# Mutating a nanobody against an SGNH hydrolase-type esterase

The target is an SGNH hydrolase-type esterase domain-containing protein from Micrococcales.

Target sequence: MPAQPSAPQVRVTVYGSCVARDTMDLAGGDRFDVVAYIARQSLLSAGHDAAARFPADAQIDSEFQRRMMTGDFAGNLEQRLAEAAPETDVLLWDLADERHGVHLFDDGGVVTRSIDIVRVPEVVAAVDGARHLPFGTDEHFALWAPRAEHLRDVLTELGLLEKTIVLQVPWALVTTDGKSTPWSMGTSAREANAAYHRYYERLRELGFTIIELQPLGVLADPEHRWGLAPFHYTREVYEEITTRVFAQLDARREGTGQSGGAGESGAGE

Starting nanobody, numbered sequentially: DVQLQESGGGLVQAGGSLRLSCAASGSIDDFFRVGWWRQAPGKEREFVARISDYGIIDLADSVKGRFTISIDSAENTLALQMNRLKPEDTAVYYCFALDDERYWGQGTQVTVSS

Predicted complex (target, then binder):
């Protein structure tokens, strides 16, 4: 964005959760300018409108939570991506919000089973009649895989596909103090990593650029701001992600024939 | 709906100091990032300073050692202390907050005379 003497910042859209968000906050420094953050939305929710089911009387303290929930009920992922595309140099996509599956309604509406939903009684009541489709099951993957292909097509139309980097960071098996990480909502890190495997493999088949971290170097931090979880990592994990992102961006500049003379003008401009 | 309002701008002689404030409609501590950008006449808007919800502070090289960014949680305000001001610091200063997207204030003029 700026043509000032300071190093230009990379404009980032995040589709994901705290993995990408914490990377930007803890390790991104002044090198990244996050322009949009789309959280709490499974890919299965996109375009599968349940907005009429959102309870108008819900007592939601956080405006962030309200915006994420209402967006998810509306299935607004593609709209949000289209709005962000002109300002986006890189789209960071993580699959952390897929981990709890979705609520399926008989009329075809889909709502992401996010951690925020379970804390709001009116929203819990609104999804009570839906069927829970757990992440990692054959049925979930069968629905998810074609929608990942559709998202690739959408990203292509928006000029975002070549700017997209998928973050494949395994759930940490151990903490920095050597203890096994706790289960998250009934799923161990080992079980989660096994369940995620075919989702990432599908994204590779579709041609997405993926940054994959190896389990050996991935630890959970018991003092993480958001508390201990197998997907709440040490600073070193976020620094490695950042290093790999810049390596990808440098490789793309060398391969495009567009030098970095006027900055990253190809990002939606 | 996020609303941001800057105050504290004005005219100051080179070498002087100003303190900008930004009031937010929601809790300032809940934003992913809050900070300041500036735009001089005929120039693109440029990054000045930001603080994340982890308390990580980033400053543009041009202001390091002269500007300090802070949050006053009790007053629910973001502040920018600007010391040893130079004519090159003359600009409209914008408060920003990042949540789902970036939100901007209306801007406050800072003019540094030689």

All structures and effects on binding described here come from computation, not measurement.

## Round 1: Y54T

Problem: What happens when Tyr54, in the nanobody's CDR2, becomes threonine?

Solution: Predicted binding is about the same. Tyrosine hydrogen-bonds to target Asp22 and lies against Asp25, Leu26 and Arg225. Threonine instead hydrogen-bonds to Asp25 and touches Arg225 and Trp226, a trade that seems even. The starting design remains the current lead.

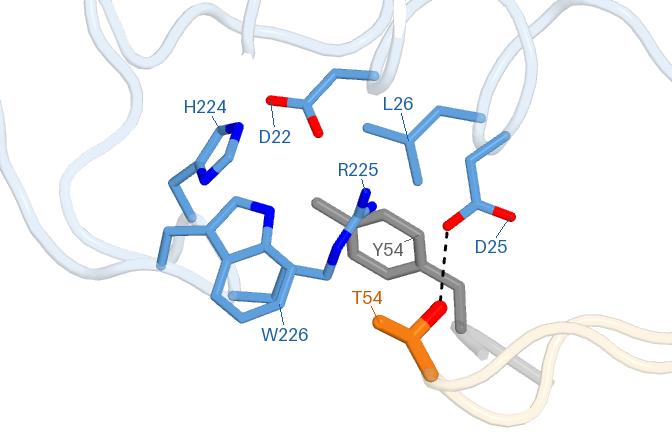
Y54T near target Asp22, Asp25 and Arg225, with the old side chain gray, the new one orange and target residues blue. Only one of the repeated predictions is pictured each time, with dashes for its possible hydrogen bonds; the text counts only contacts that most of the models share.

## Round 2: Y54L

Problem: How does leucine fare at the same position?

Solution: Predicted affinity again changes little, and the lead stays. Leucine cannot make the hydrogen bond to target Asp22, but it rests against Arg225 and Trp226. The tyrosine's ring and hydroxyl appear dispensable here.

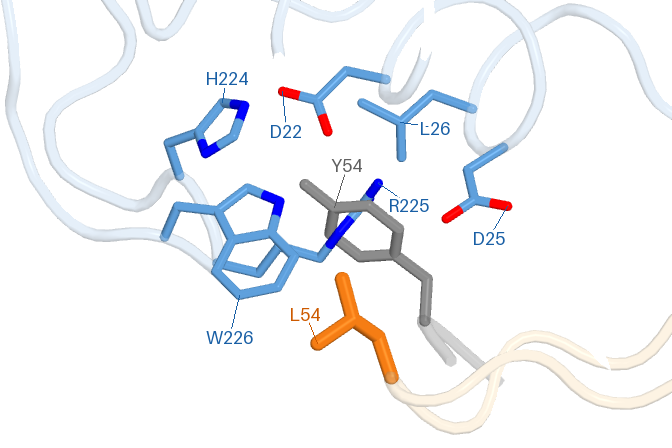
Y54L beside target Asp22, Arg225 and Trp226.

## Round 3: R102L

Problem: What follows from replacing CDR3 Arg102 with leucine?

Solution: Predicted binding is far weaker, so the mutation is dropped. Arginine forms salt bridges with target Asp33 and Glu87 and leans on Val35. With leucine, the nanobody cannot be reliably placed on the target, suggesting that the charge pairing anchors it.

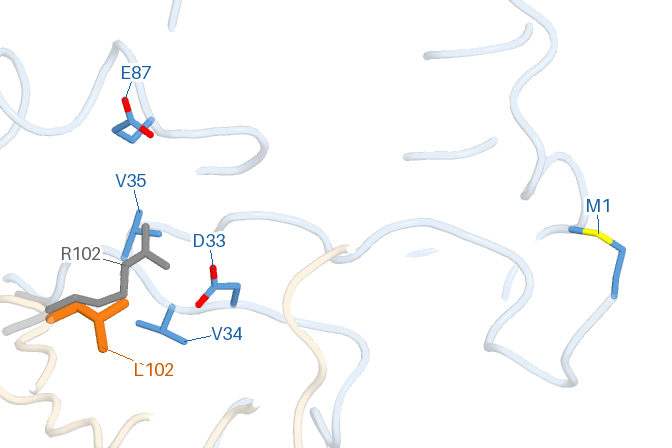
R102L with target Asp33, Val35 and Glu87.

## Round 4: R50S

Problem: How does the design rank with serine in place of CDR2 Arg50?

Solution: It ranks lower and is set aside. Arginine hydrogen-bonds to the backbone of target Gly29 and Phe32, whereas serine, probably too short, makes no lasting contact. The salt bridge from nanobody Arg102 to target Glu87 also disappears.

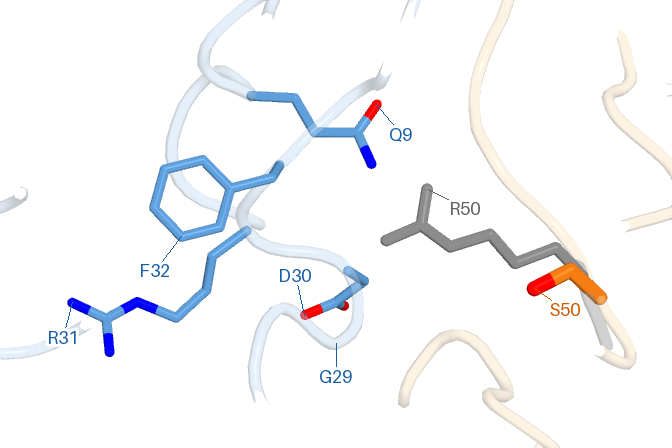
R50S near target Gly29 and Phe32.

## Round 5: D53I

Problem: What is the effect of changing CDR2 Asp53 to isoleucine?

Solution: Predicted affinity increases, and this design becomes the current lead. Aspartate forms salt bridges with target Arg21 and Arg225 but also sits near the like-charged Asp25. Isoleucine gives up those bridges and packs against target Trp226, while nanobody Phe32 shifts from target Asp25 to Phe64. Hydrophobic contact and relief from repulsion plausibly outweigh the lost pairing.

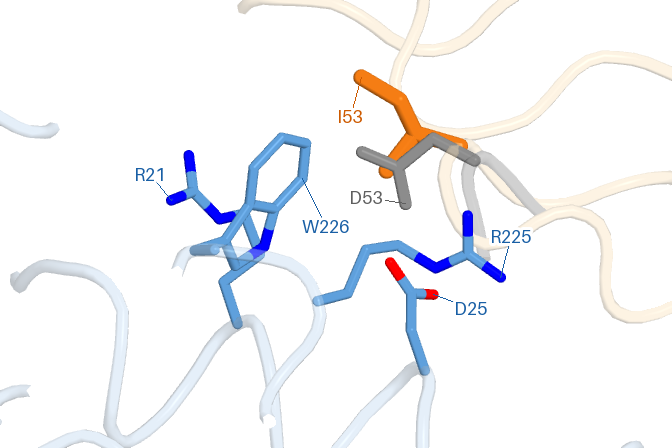
D53I among target Arg21, Asp25, Arg225 and Trp226.

## Round 6: D58L

Problem: What does leucine do in place of CDR2 Asp58?

Solution: The design ranks level with the current lead, which stays. Aspartate touches target Gly29 and Asp30, and leucine only Asp30. This loop seems to offer a hydrophobic side chain little extra.

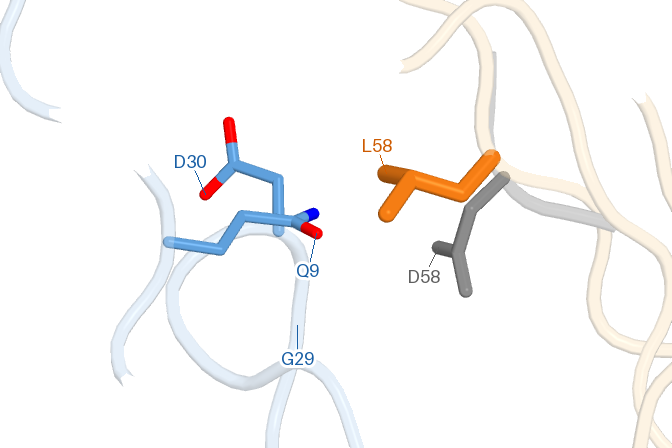
D58L beside target Gly29 and Asp30.

## Round 7: F32V

Problem: What happens when CDR1 Phe32 becomes valine?

Solution: Predicted affinity decreases sharply, and the mutation is discarded. The phenylalanine ring nestles against target Arg21, Tyr37 and Phe64. With valine no dependable binding arrangement emerges, probably because the smaller side chain cannot span this partly aromatic patch.

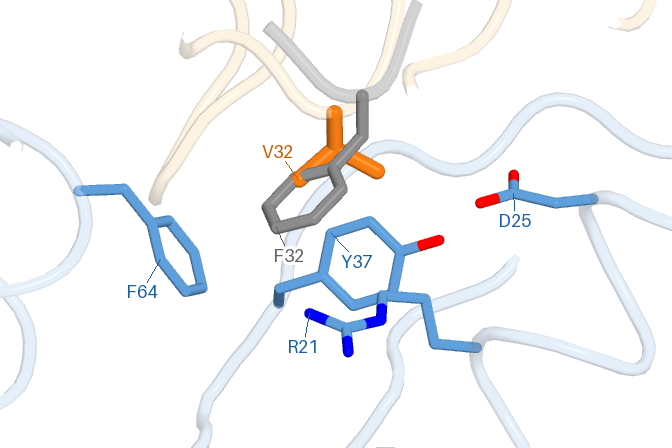
F32V with target Arg21, Tyr37 and Phe64.

## Round 8: R50Q+Y54Q+D100L

Problem: How do glutamines at CDR2 positions 50 and 54 fare together with leucine at CDR3 position 100?

Solution: Predicted binding is weaker, and none is kept. Gln50 loses arginine's hydrogen bond to the backbone of target Gly29. Gln54 hydrogen-bonds to target Asp22 and Asp25 but leaves Leu26 and Trp226. Leu100 preserves the main-chain bonds to target Tyr37 and Arg80 and adds packing on Tyr37, Phe64 and Met68. Losing Arg50 is a plausible cause, given round 4, but the effects cannot be separated.

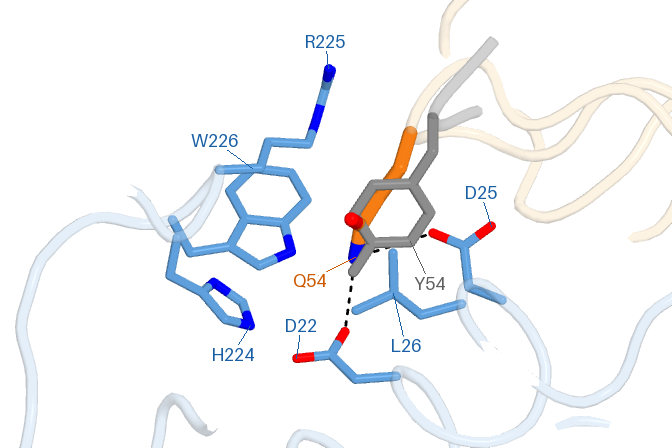
Y54Q near target Asp22, Asp25, Leu26 and Trp226.

## Round 9: L98F

Problem: What comes of swapping CDR3 Leu98 for phenylalanine?

Solution: Predicted affinity is essentially unchanged, so leucine stays. Leucine touches target Val34, while the larger ring extends across Val35, Ala36 and Tyr37 too. The contacts do not explain why this broader coverage brings no gain.

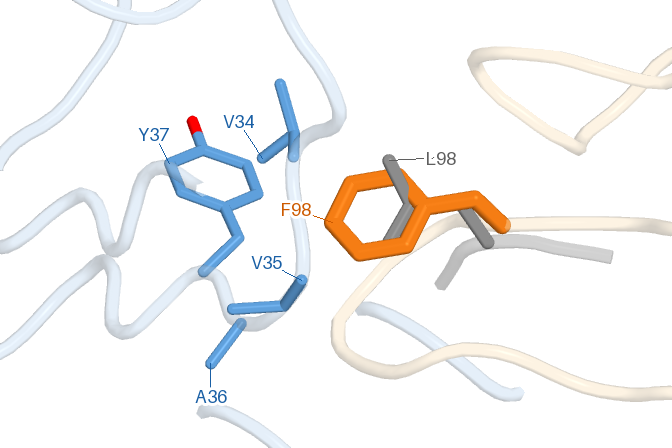
L98F along target Val34, Val35, Ala36 and Tyr37.

## Round 10: Y54L+D99N+E101G

Problem: What results when leucine at CDR2 position 54 accompanies asparagine and glycine at CDR3 positions 99 and 101?

Solution: The combination is expected to reduce affinity greatly and is rejected. Leu54 loses the hydrogen bonds to target Asp22 and Trp226. Asn99 still touches target Phe64 and Arg67 but cannot form aspartate's salt bridge with Arg67. Position 101 only grazes the target, before and after.

Y54L alone is neutral in the starting design, so suspicion falls on the CDR3 mutations or the combination. Glycine may loosen the loop, but no variant tests this alone.

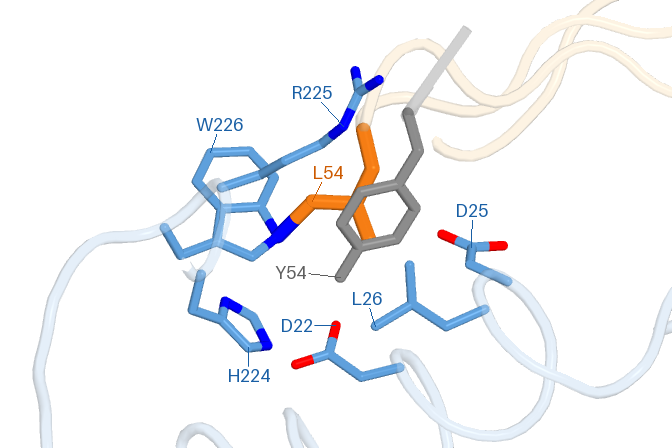
Y54L with target Asp22, Asp25, Leu26, Arg225 and Trp226.

## Round 11: R33Y

Problem: How does tyrosine compare with arginine at CDR1 position 33?

Solution: The tyrosine design ranks lower and is not kept. Arginine hydrogen-bonds to the backbone of target Met24 and Phe32 and pairs with Asp25. Tyrosine retains the Met24 bond and touches Val34, but loses the rest. This site seems to favor a positively charged hydrogen-bond donor.

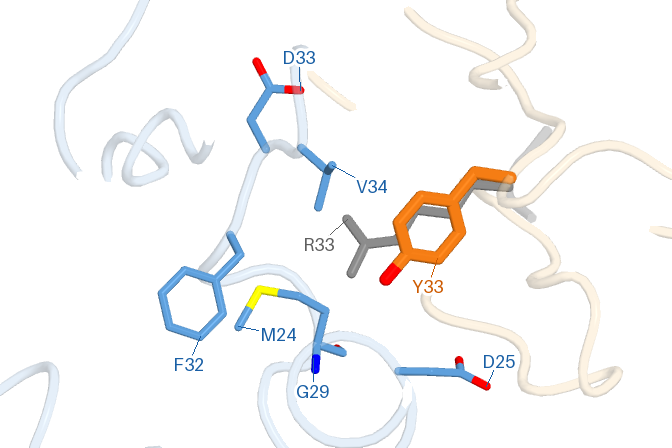
R33Y near target Met24, Asp25, Phe32 and Val34.

## Round 12: S52N

Problem: What happens when CDR2 Ser52 becomes asparagine?

Solution: Predicted binding is stronger, and S52N joins D53I in the current lead. Serine now hardly reaches target Asp25, whereas asparagine packs against it and hydrogen-bonds to its backbone. The longer polar side chain probably closes a gap. Nanobody Asp1 also gains a salt bridge with target Arg67, which may contribute.

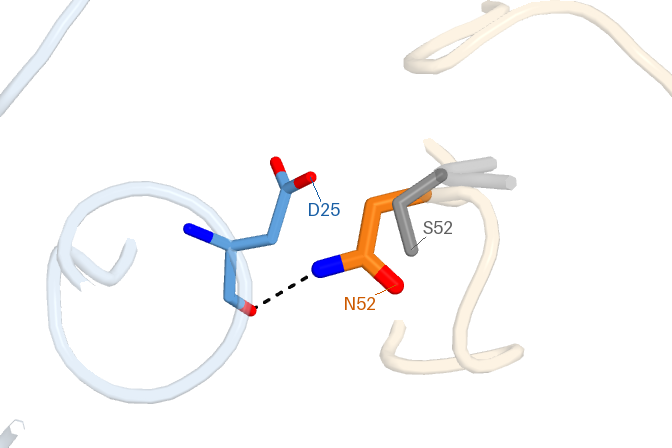
S52N beside target Asp25.

## Round 13: D30E+D58N+D99S

Problem: What is the joint effect of glutamate at CDR1 position 30, asparagine at CDR2 position 58 and serine at CDR3 position 99?

Solution: The set is expected to enhance affinity, and all of it enters the current lead. Glu30 reaches target Ser62, where aspartate has no stable contact. Asn58 still touches target Gly29 and Asp30, without a negative charge beside the latter. Ser99 leaves target Phe64 and replaces the salt bridge to Arg67 with a hydrogen bond. Nanobody Arg50 also gains a hydrogen bond to target Gln9.

No single mutation can take the credit, though a charge at position 99 is evidently not essential.

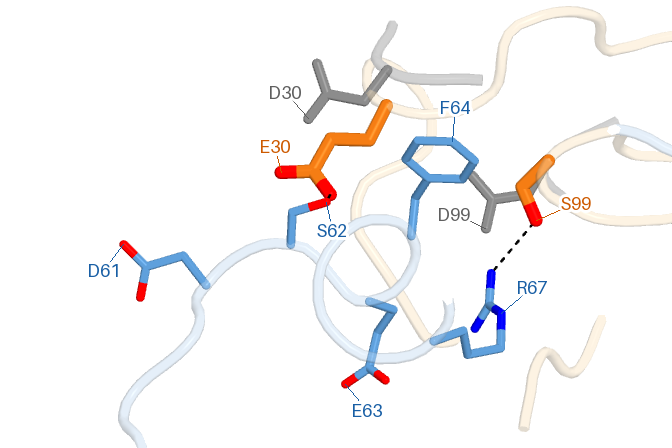
D99S and D30E near target Ser62, Phe64 and Arg67.

## Round 14: Y54W

Problem: How does tryptophan fare in place of CDR2 Tyr54?

Solution: Predicted affinity decreases, so tyrosine stays. Tryptophan keeps the packing on target Asp22, Asp25, Leu26 and Arg225 and adds His224, but loses the hydrogen bonds to Asp22 and Trp226. Since leucine lacks such bonds without penalty in round 2, bulk may be the trouble, although the surrounding design differs.

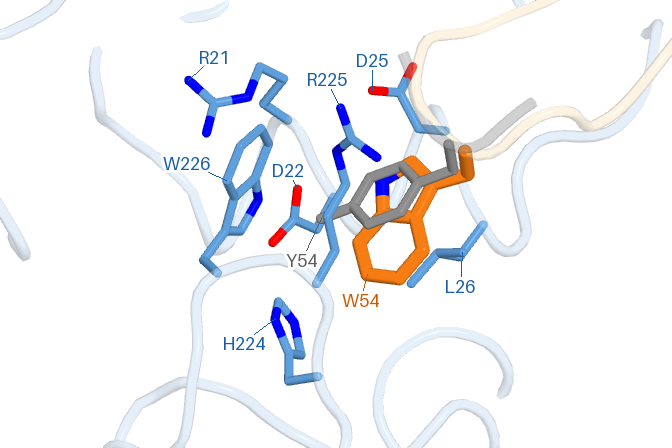
Y54W among target Asp22, Asp25, His224, Arg225 and Trp226.

## Round 15: R33Y

Problem: What does tyrosine at CDR1 position 33 do in the current lead?

Solution: Predicted binding is weaker once more, and arginine is retained. Tyrosine keeps only the contact with target Val34, giving up the Asp25 salt bridge and the bonds to the Met24 and Phe32 backbone. Nanobody Trp37 and Phe47 also lose their contacts. A new salt bridge from nanobody Arg50 to target Asp33 apparently cannot compensate.

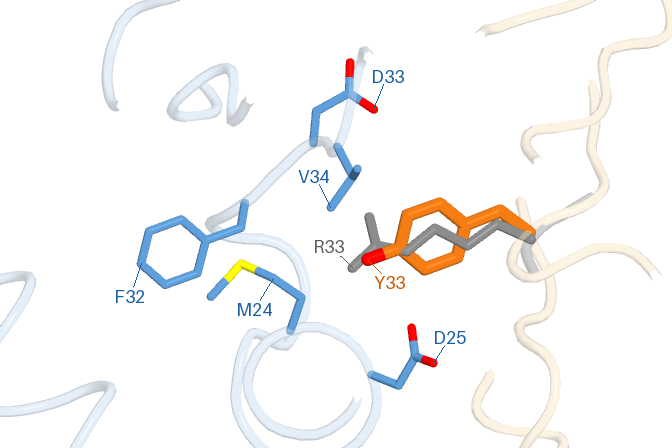
R33Y with target Met24, Asp25, Phe32 and Val34.

## Round 16: L98F

Problem: How does phenylalanine at CDR3 position 98 rank in the current lead?

Solution: It ranks about equal and is not adopted. The ring again spreads from target Val34 to Tyr37, while nanobody Arg33, Arg50 and Asn52 lose contact with target Val34, Gln9 and, in part, Asp25, respectively. Gains and losses may cancel, though round 9 is neutral without these losses.

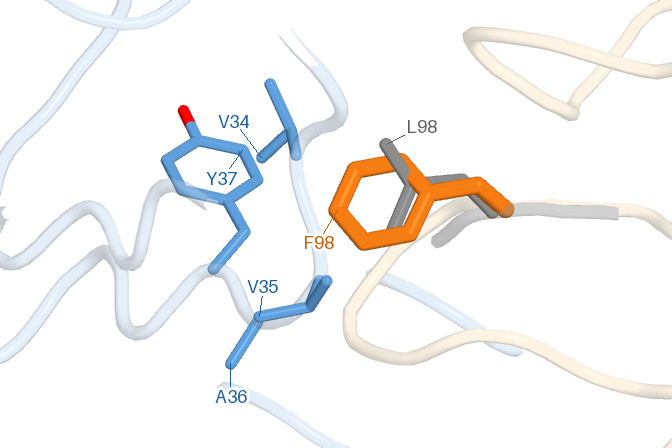
L98F against target Val34, Val35, Ala36 and Tyr37.

## Round 17: L59M

Problem: What changes when CDR2 Leu59 becomes methionine?

Solution: Predicted affinity holds steady, and the current lead stands. Either side chain merely brushes target Asp30, so this position probably contributes little.

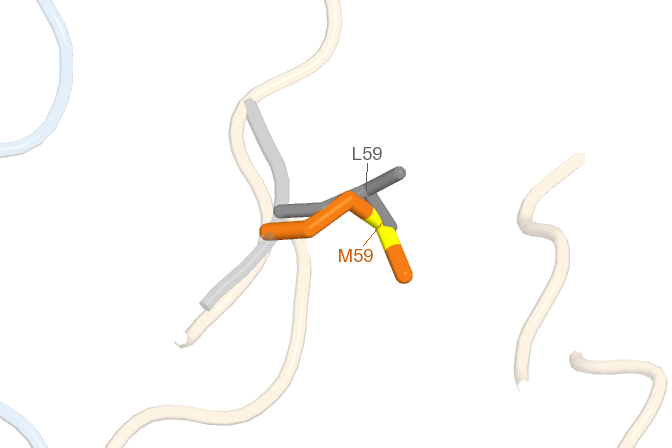
L59M, with no target residue close enough to be drawn.

## The final design

The best design is the lead from round 13, carrying D30E+S52N+D53I+D58N+D99S. It ranks far higher than the starting nanobody, and its interface is predicted with confidence.

Final sequence: DVQLQESGGGLVQAGGSLRLSCAASGSIDEFFRVGWWRQAPGKEREFVARINIYGIINLADSVKGRFTISIDSAENTLALQMNRLKPEDTAVYYCFALSDERYWGQGTQVTVSS

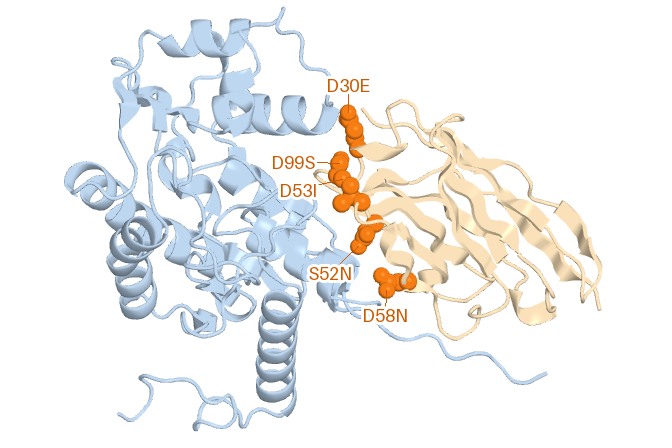
The final complex, with the target pale blue, the nanobody pale orange and the side chains that differ from the start as orange spheres.

## What this target wants from a binder

The predictions favor an aromatic ring at nanobody position 32, against target Arg21, Tyr37 and Phe64, and arginine at 102, paired with target Asp33 and Glu87. They also favor arginines at 33 and 50, which bond to the target backbone between Met24 and Phe32, with Arg33 also neutralizing target Asp25.

In CDR2, they prefer asparagine at 52, reaching target Asp25, and hydrophobic isoleucine at 53, against target Trp226. Nanobody Glu30, Asn58 and Ser99 are supported only as a set. Position 100 bonds through its main chain to target Tyr37 and Arg80, but its side chain is never tested alone.

Position 54 tolerates tyrosine, threonine or leucine, while leucine at 58, methionine at 59 and phenylalanine at 98 bring no predicted gain. The predictions argue against shrinking Phe32, replacing the anchoring arginines with uncharged residues, putting tryptophan at 54, and leaving an acid at 53 beside target Asp25.